Scientist: How does a binder hold a surface that mixes exposed strand backbone, hydrophobic side chains and helices bearing both kinds of charge? That is the problem at this site on coenzyme PQQ synthesis protein D from Bacillota.

The target sequence is: MKIKDGFLLKEIEGDCVVIPVGENLVDFNSMIVLNKTGMFLWKELGEDKSEEQLIEAVVNEYEDVDEETARRDVEEFVKILREKDLVV

The starting binder, a nanobody, is: QLQLVESGGGLVQAGGSMRLSCAASRNVAIYWMGWHRQAPGKQRELVAKIGPLLMEYADSVKGRFTISRDNTKNTVYLQMNSLKVEDTAVYYCAAEETENSEPYWGQGTQVTVSS

Backbone model:
């Protein structure tokens, strides 16, 4: 899976605002803000990745996150991206 | 049973600021927490929600409202800036075990914005 084209990230004080551009401006009626881990996962999905690859990326990047927590967070994140039609 | 208690509402002038709090009776760190509002004669609408990795804001409040949480206090906050008369409503705290699951609701707190 990979993030769709047409979104920019703007970092604000450690959080990140998802900004739709082009055709996506018409389709989005709310503002999505990612925390640090959400921003990391979004950037990882700039290239095609599996859920397992994302889980491994989180565990490798964050010293204090075990695999169980990483799996839960990645699964929830992917579910949200699919529900909001943000990935291909 | 999870109980949610809102506080911080009241009367404020347009352009002013107000902070709402929602105290949960137990740990809600993995919950989706949110604020909804209902103006007289209107349907209840989402204002903002916060999950483990992201926050979402209604377009009508973007740039003016900020949702945050303090998991050590089991408390969720709504900071409301640049308030408008249109923001007048009863504000409800909501908790969902997963996104869009059946919510637990607070009793609501009145916010009134005067011109």
């Amino acid at each position: 899976m990979k993030i769709k084209d047409g979104f920019l990230l703007k970092e604000i004080e450690g959080d990140c605002v998802v900004i739709p551009v082009g055709e996506n401006l018409v389709d989005f009626n709310s503002m999505i803000v990612l925390n640090k881990t959400g921003m990391f996962l979004w950037k990882e999905l700039g290239e095609d990745k599996s859920e397992e690859q994302l889980i491994e990326a989180v565990v490798n990047e964050y010293e204090d996150v075990d695999e169980e927590t990483a799996r839960r967070d990645v699964e929830e994140f992917v579910k949200i991206l699919r529900e909001k039609d943000l990935v291909v | 049973q999870l109980q949610l208690v809102e506080s911080g509402g009241g009367l404020v002038q347009a352009g002013g600021s107000m902070r709402l709090s929602c105290a949960a009776s137990r740990n809600v760190a993995i919950y989706w927490m949110g604020w909804h509002r209902q103006a007289p004669g209107k349907q209840r609408e989402l204002v903002a929600k916060i999950g483990p990795l992201l926050m979402e804001y209604a377009d009508s409040v973007k740039g003016r409202f900020t949702i945050s949480r303090d998991n050590t206090k089991n408390t969720v906050y709504l900071q409301m800036n640049s308030l408008k008369v249109e923001d007048t409503a009863v504000y409800y705290c909501a908790a969902e075990e997963t996104e869009n699951s059946e919510p637990y609701w607070g009793q609501g707190t009145q916010v009134t914005v005067s011109s």

Colleague: Each polar group it buries needs a partner to replace the lost water, and each nonpolar group needs a close fit. Every gain, loss or tie I describe is a computational estimate, and the structures too are computed rather than measured. Each variant is compared with the working design, the best up to that point. Numbering runs sequentially along each chain, without an antibody scheme.

Scientist: What does Tyr57 to Thr do in the binder's CDR2?

Colleague: The modelled interaction gets much weaker, so Tyr57 stays. The tyrosine pairs its backbone with that of target Met31 and rests against Met31 and Val33. With threonine, the binder has no reliable placement. Threonine offers the same backbone groups, so the lost ring probably matters.

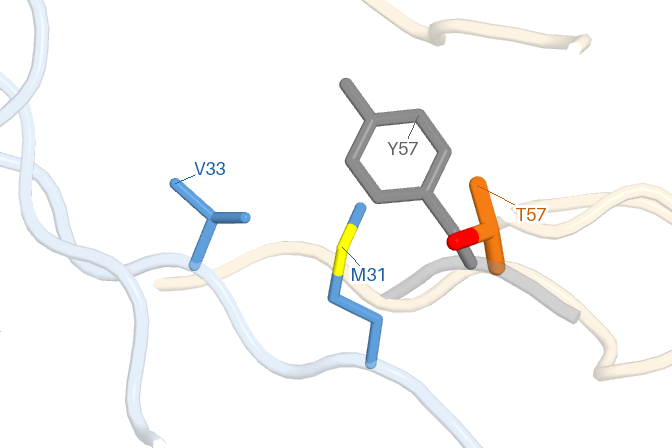
Tyr57 to Thr is shown with the old side chain gray, the new one orange, and target Met31 and Val33 blue. Throughout, dashed lines are the polar contacts of just the one model drawn; some don't hold up in repeat predictions, and the text doesn't count them.

Scientist: And its neighbour, Glu56 to Ile?

Colleague: Predicted affinity increases, and Ile56 enters the working design. Glutamate makes a hydrogen bond to target Ser30 and a salt bridge to Lys84, whereas isoleucine only grazes those two, Met31 and Ile32. Binder Asp59 also loses its backbone bond to target Asn29. The contacts alone don't explain the gain, though burying glutamate may cost more than its bonds repay.

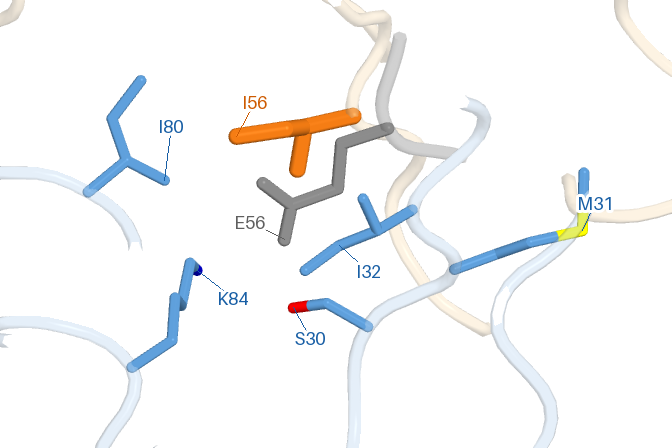
Glu56 to Ile appears beside target Ser30, Met31, Ile32, Ile80 and Lys84.

Scientist: How does Leu53 to Tyr fare, also in CDR2?

Colleague: It comes out behind in the prediction, and leucine is kept. Both residues pair backbones with target Asn35 and lie against Thr37, Asp73 and Phe77. Tyrosine even adds a hydrogen bond to Asp73, so no missing contact accounts for the loss. Perhaps the larger, rigid ring fits less comfortably.

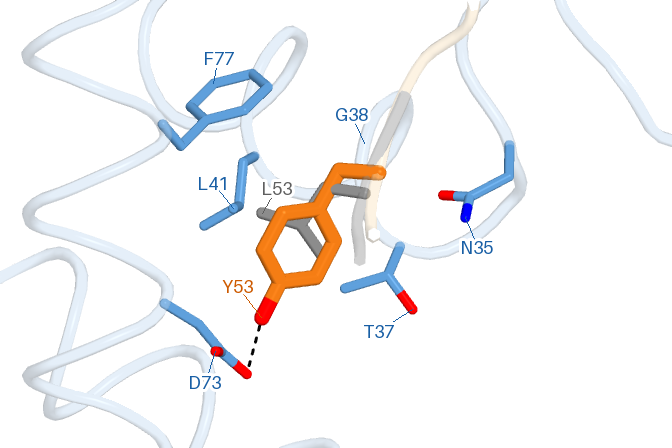
Leu53 to Tyr is drawn among target residues including Asn35, Thr37, Asp73 and Phe77.

Scientist: What about Tyr57 to Arg together with Glu99 to Asp in CDR3?

Colleague: That pair is expected to reduce affinity greatly, and neither is kept. Beforehand, Tyr57 covers target Met31 and Val33, while Glu99 sits near the like charge of target Glu83. Afterwards, the complex cannot be modelled with confidence. The threonine result makes position 57 a suspect, but this variant doesn't separate the mutations.

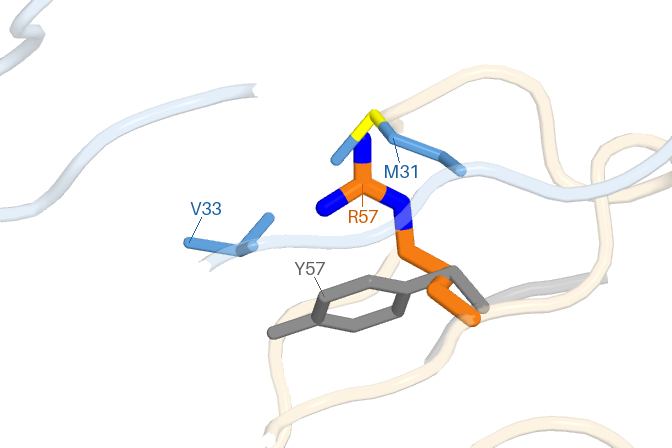
Tyr57 to Arg is laid onto the earlier design's pose beside target Met31 and Val33.

Scientist: And Tyr57 to Gln alone?

Colleague: Predicted affinity decreases sharply, so tyrosine remains. Its contacts with target Met31 and Val33 give way to an uncertain binding arrangement. Glutamine is longer than threonine, but apparently neither polar side chain can replace a broad aromatic face on this hydrophobic patch.

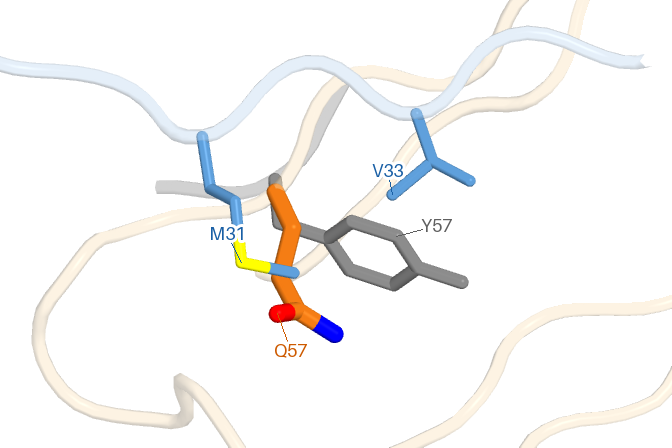
Tyr57 to Gln is shown against target Met31 and Val33.

Scientist: In CDR3, what happens with Thr98 to Tyr?

Colleague: The modelled interaction is essentially unchanged, and Thr98 stays. Threonine only brushes target Glu76, and tyrosine brushes Glu76 and Lys79. The extra bulk seems to find nothing substantial to rest on.

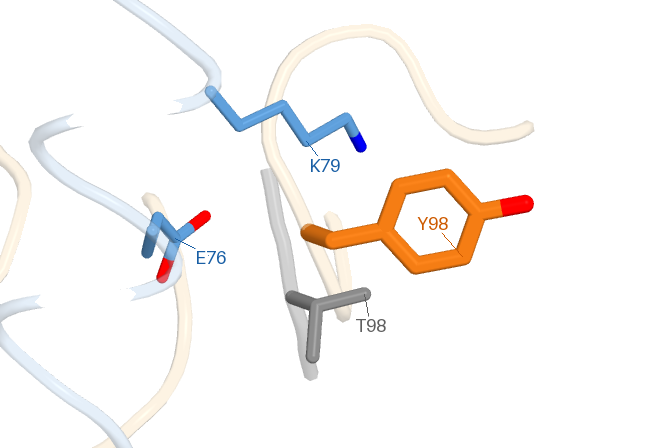
Thr98 to Tyr appears near target Glu76 and Lys79.

Scientist: Back in CDR2, what about Pro52 to Lys?

Colleague: This variant comes out ahead in the prediction and becomes the working design. Lysine keeps proline's backbone hydrogen bond with target Asn35, and adds packing and a salt bridge with Asp73. Binder Ile56 also settles against target Lys84. A flexible, positive side chain reaching an acidic helix residue plausibly explains the gain.

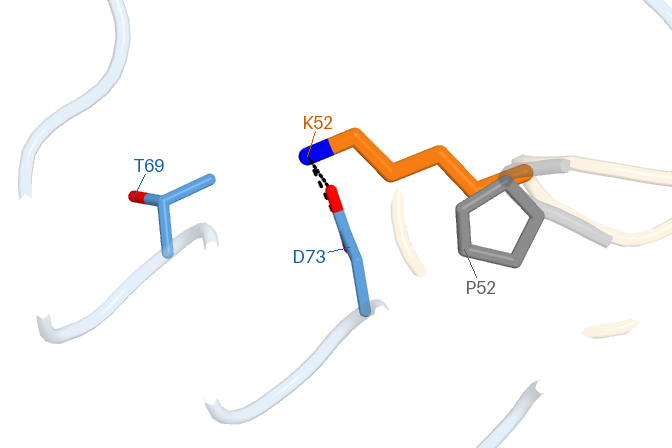
Pro52 to Lys is drawn with target Thr69 and Asp73.

Scientist: Suppose Leu54 to Arg in CDR2 comes with Asn100 to Arg in CDR3?

Colleague: The modelled interaction gets far weaker, and both are dropped. Leu54 normally nestles among target Leu34, Phe77 and Ile80, while Asn100 hardly reaches target Glu83. The variant has no dependable bound structure. Putting a charge into that hydrophobic cluster is the likelier cause, although neither mutation is tested alone.

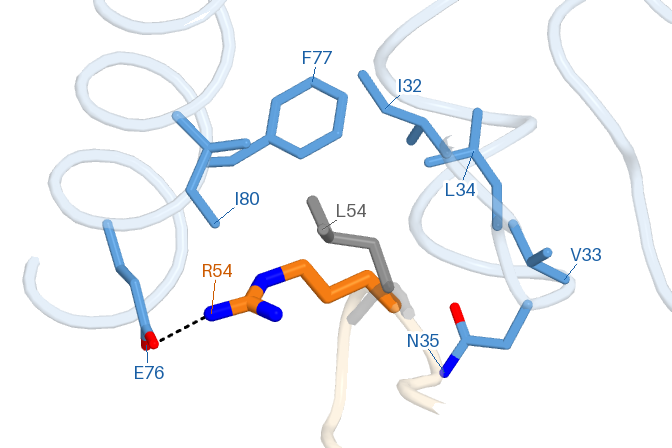
Leu54 to Arg is shown among target residues including Leu34, Phe77 and Ile80.

Scientist: What does Trp32 to Met do in CDR1?

Colleague: It is expected to enhance affinity, and Met32 is carried forward. Tryptophan hydrogen-bonds to target Glu76 and leans on Ile80; methionine gives up the bond and packs against both.

Other contacts shift too. Binder Lys49 gains a salt bridge to target Glu83, Lys52 a backbone hydrogen bond with target Glu76, and Thr98 contact with target Glu75. Binder Tyr57 leaves target Val33, and Glu99 loses backbone hydrogen bonds with target Glu76 and Lys79. The benefit may come from this wider resettling.

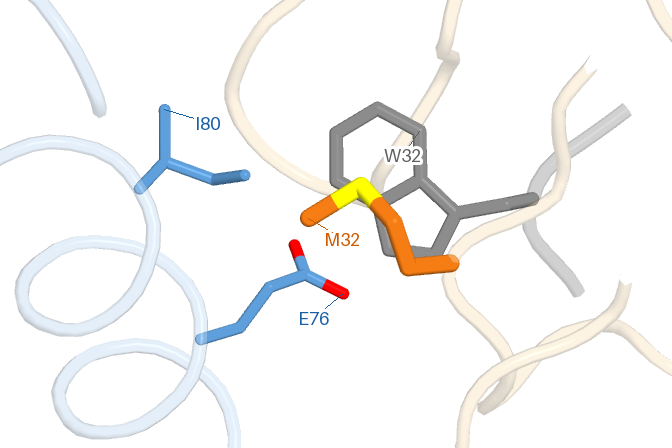
Trp32 to Met appears beside target Glu76 and Ile80.

Scientist: And Ile56 to Pro?

Colleague: It falls far behind in the prediction, so isoleucine stays. By now Ile56 lies against target Ile32, Ile80 and Lys84, but with proline no trustworthy complex emerges. Its binder neighbours, Met55 and Tyr57, both pair with the target's backbone, and proline's constrained ring could distort that stretch.

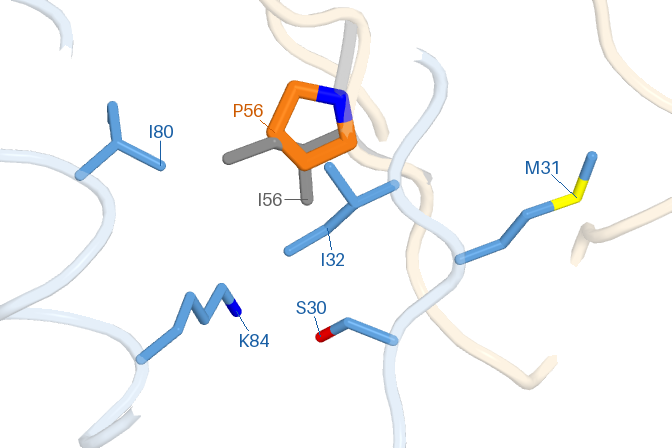
Ile56 to Pro is laid onto the earlier design's pose near target Ser30, Met31, Ile32, Ile80 and Lys84.

Scientist: How do Glu97 to Tyr and Glu99 to Tyr fare together in CDR3?

Colleague: The modelled interaction gets stronger, and both join the working design. Neither glutamate has a steady target contact at this stage. Tyr99 rests on target Glu75 and hydrogen-bonds to it, while Tyr97 skims target Arg72 and Lys79. Between them, Thr98 gains a backbone hydrogen bond with target Lys79. New contacts and less negative charge near the helix's acidic residues may both help, but the credit belongs to the pair.

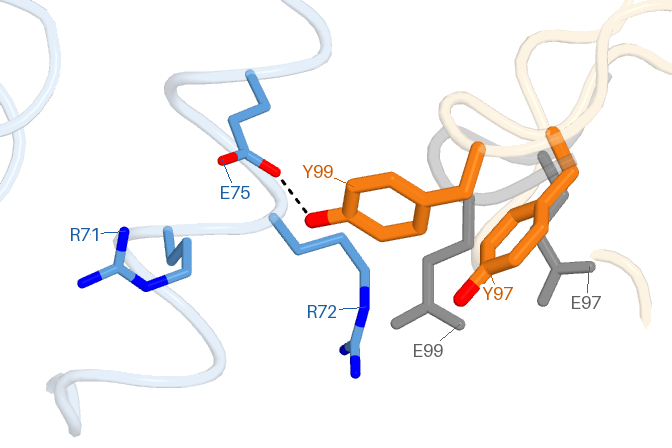
Glu97 to Tyr and Glu99 to Tyr are drawn with target Arg71, Arg72 and Glu75.

Scientist: With those tyrosines on either side, what about Thr98 to Ser?

Colleague: Predicted affinity decreases, and threonine is retained. Serine holds neither the packing against target Glu75 nor the backbone hydrogen bond with Lys79, and binder Tyr99 loses its own packing on Glu75. Threonine's extra methyl group may help seat the loop.

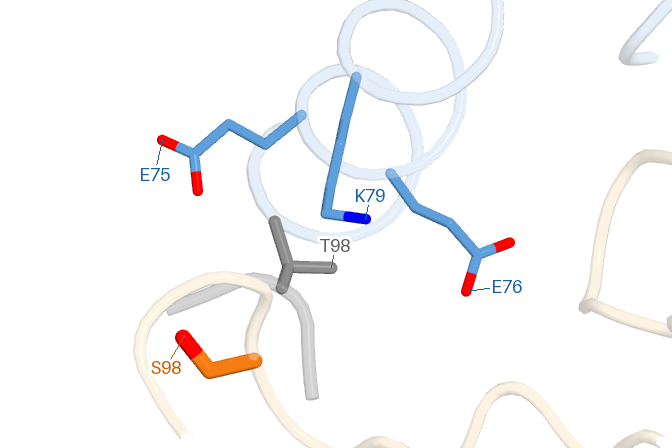
Thr98 to Ser is shown near target Glu75, Glu76 and Lys79.

Scientist: What follows from Ile30 to Leu in CDR1?

Colleague: The modelled interaction gets weaker, so Ile30 stays. Isoleucine lies against target Arg72, which leucine scarcely meets, and binder Tyr99 loses both its bond and its packing with target Glu75. The two side chains are isomers, which points to shape as the difference.

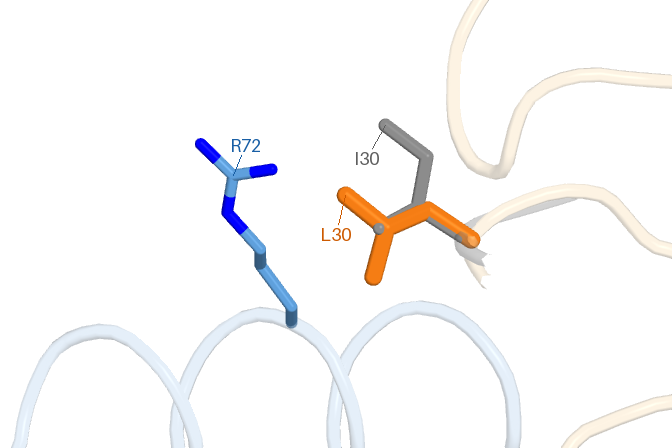
Ile30 to Leu appears next to target Arg72.

Scientist: And Met32 to Tyr?

Colleague: The two finish about level in the prediction, and methionine remains. Tyrosine keeps the packing against target Glu76 and Ile80 and adds a hydrogen bond to Glu76. Binder Ile30 and Tyr97 gain backbone hydrogen bonds with target Arg72, and Tyr57 regains target Val33. In exchange, binder Lys49, Lys52 and Ile56 lose their contacts with target Glu83, Glu76 and Ile32, respectively. The changes appear to cancel.

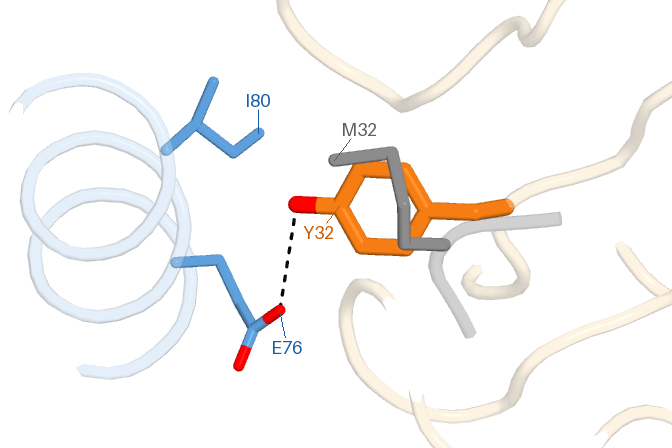
Met32 to Tyr is drawn beside target Glu76 and Ile80.

Scientist: What does Met55 to Ile do in CDR2?

Colleague: It is expected to reduce affinity and is set aside. The backbone pairing with target Val33 survives, but methionine's packing against that residue is lost, perhaps because isoleucine has less reach. In CDR3, Thr98 also lets go of target Glu75 and Lys79, and Tyr99 loses its hydrogen bond to Glu75.

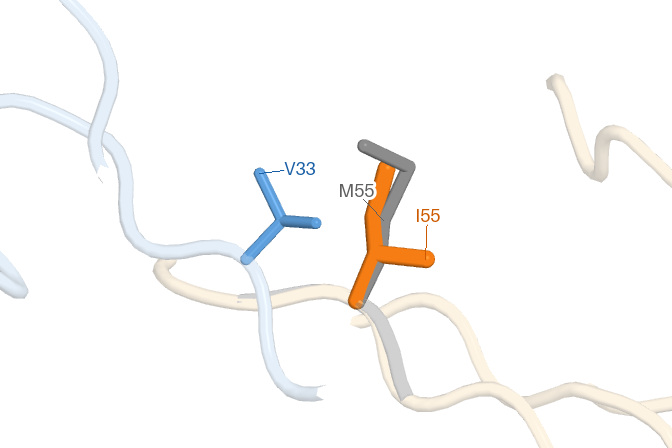
Met55 to Ile is shown with target Val33.

Scientist: How about Ile56 to Trp?

Colleague: Predicted affinity decreases steeply, leaving Ile56 in place. Where isoleucine fits against target Ile32, Ile80 and Lys84, tryptophan leaves the binder's position unresolved. Hydrophobicity alone seems insufficient, and the indole ring is probably too large.

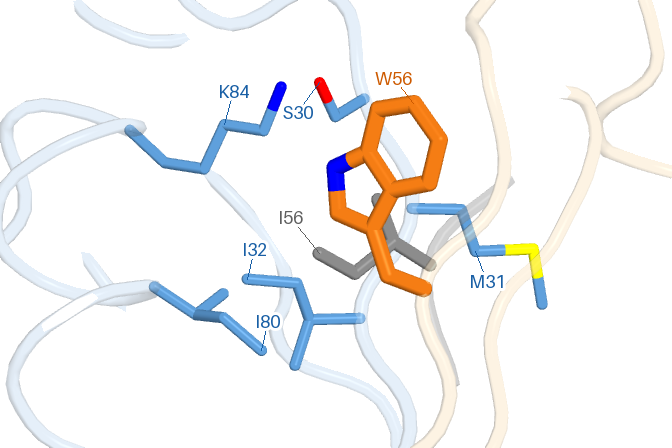
Ile56 to Trp appears among target Ser30, Met31, Ile32, Ile80 and Lys84.

Scientist: And Gly51 to Leu with Leu54 to Val, both in CDR2?

Colleague: That variant comes out far behind in the prediction and is not adopted. Position 51 trades a faint contact with target Glu76 for packing against Ile80, while Val54 keeps target Leu34 and Phe77 but loses Ile80. Binder Met32 comes away from target Glu76 and Ile80, and Lys49 loses its salt bridge. Crowding at 51, a shorter side chain at 54, or both could be responsible.

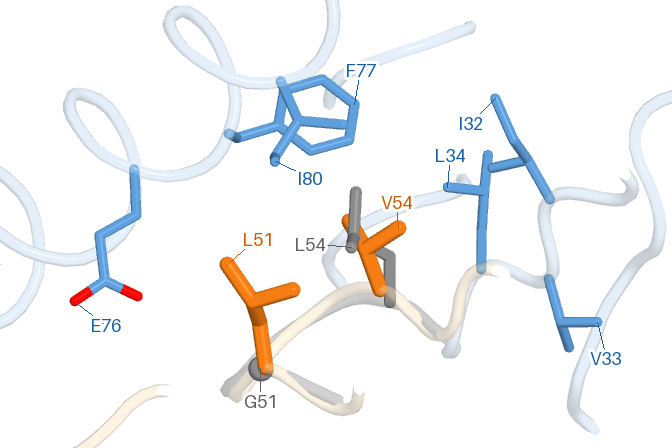
Gly51 to Leu and Leu54 to Val are drawn with target residues including Leu34, Glu76, Phe77 and Ile80.

Scientist: What happens with Met32 to Arg?

Colleague: The modelled interaction gets much weaker, so Met32 is kept. Arginine still lies against target Glu76 and forms a salt bridge with it, but loses Ile80. Binder Lys49, Ile56 and Asp59 lose contacts with target Glu83, Ile32 and Ser30, respectively, although Tyr99 gains one with target Lys79. Tryptophan, methionine and tyrosine all reach Ile80, suggesting that this nonpolar contact is worth more than the new charge pair.

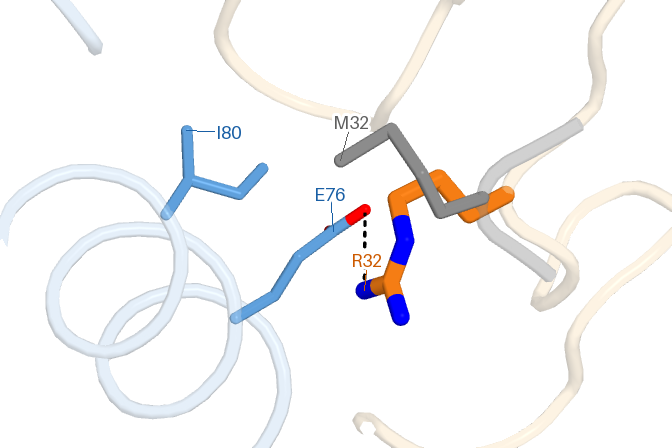
Met32 to Arg is shown beside target Glu76 and Ile80.

Scientist: Which design ranks highest overall?

Colleague: The one combining Trp32 to Met, Pro52 to Lys, Glu56 to Ile, Glu97 to Tyr and Glu99 to Tyr. It comes out far ahead of the start in the prediction, with a confidently modelled interface.

Its sequence is: QLQLVESGGGLVQAGGSMRLSCAASRNVAIYMMGWHRQAPGKQRELVAKIGKLLMIYADSVKGRFTISRDNTKNTVYLQMNSLKVEDTAVYYCAAEYTYNSEPYWGQGTQVTVSS

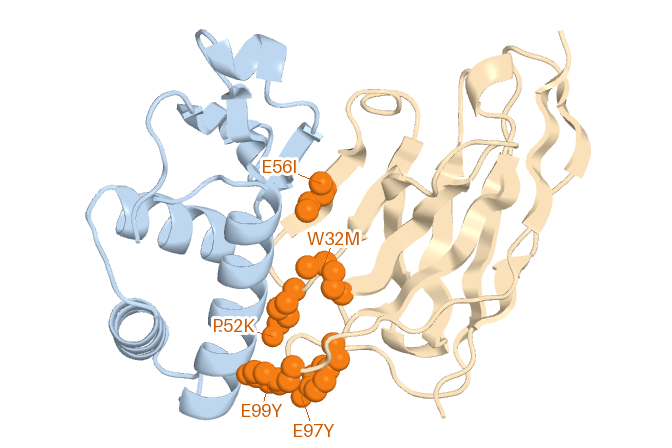
The whole final complex shows the target in pale blue, the binder in pale orange, and side chains that differ from the start as orange spheres.

Scientist: So what does this target want from a binder?

Colleague: The predictions favor a CDR2 that pairs its backbone with target Met31, Val33 and Asn35 and covers the nearby hydrophobic surface. On the binder, that means leucines at 53 and 54, methionine's reach at 55, a compact hydrophobic isoleucine at 56 and tyrosine's ring at 57.

Around that core, they favor binder Lys52 and Lys49 opposite target Asp73 and Glu83, Ile30 against target Arg72, and methionine or tyrosine at 32 spanning target Glu76 and Ile80. In CDR3, they favor Thr98 flanked by tyrosines, engaging target Glu75 and Lys79.

They disfavor proline or great bulk at binder position 56, nonaromatic polar residues at 57, arginine at 32 and probably charge at 54. Even conservative swaps at 30, 55 and 98 lower predicted affinity, and an added hydrogen bond or salt bridge seems to help only when the surrounding fit survives.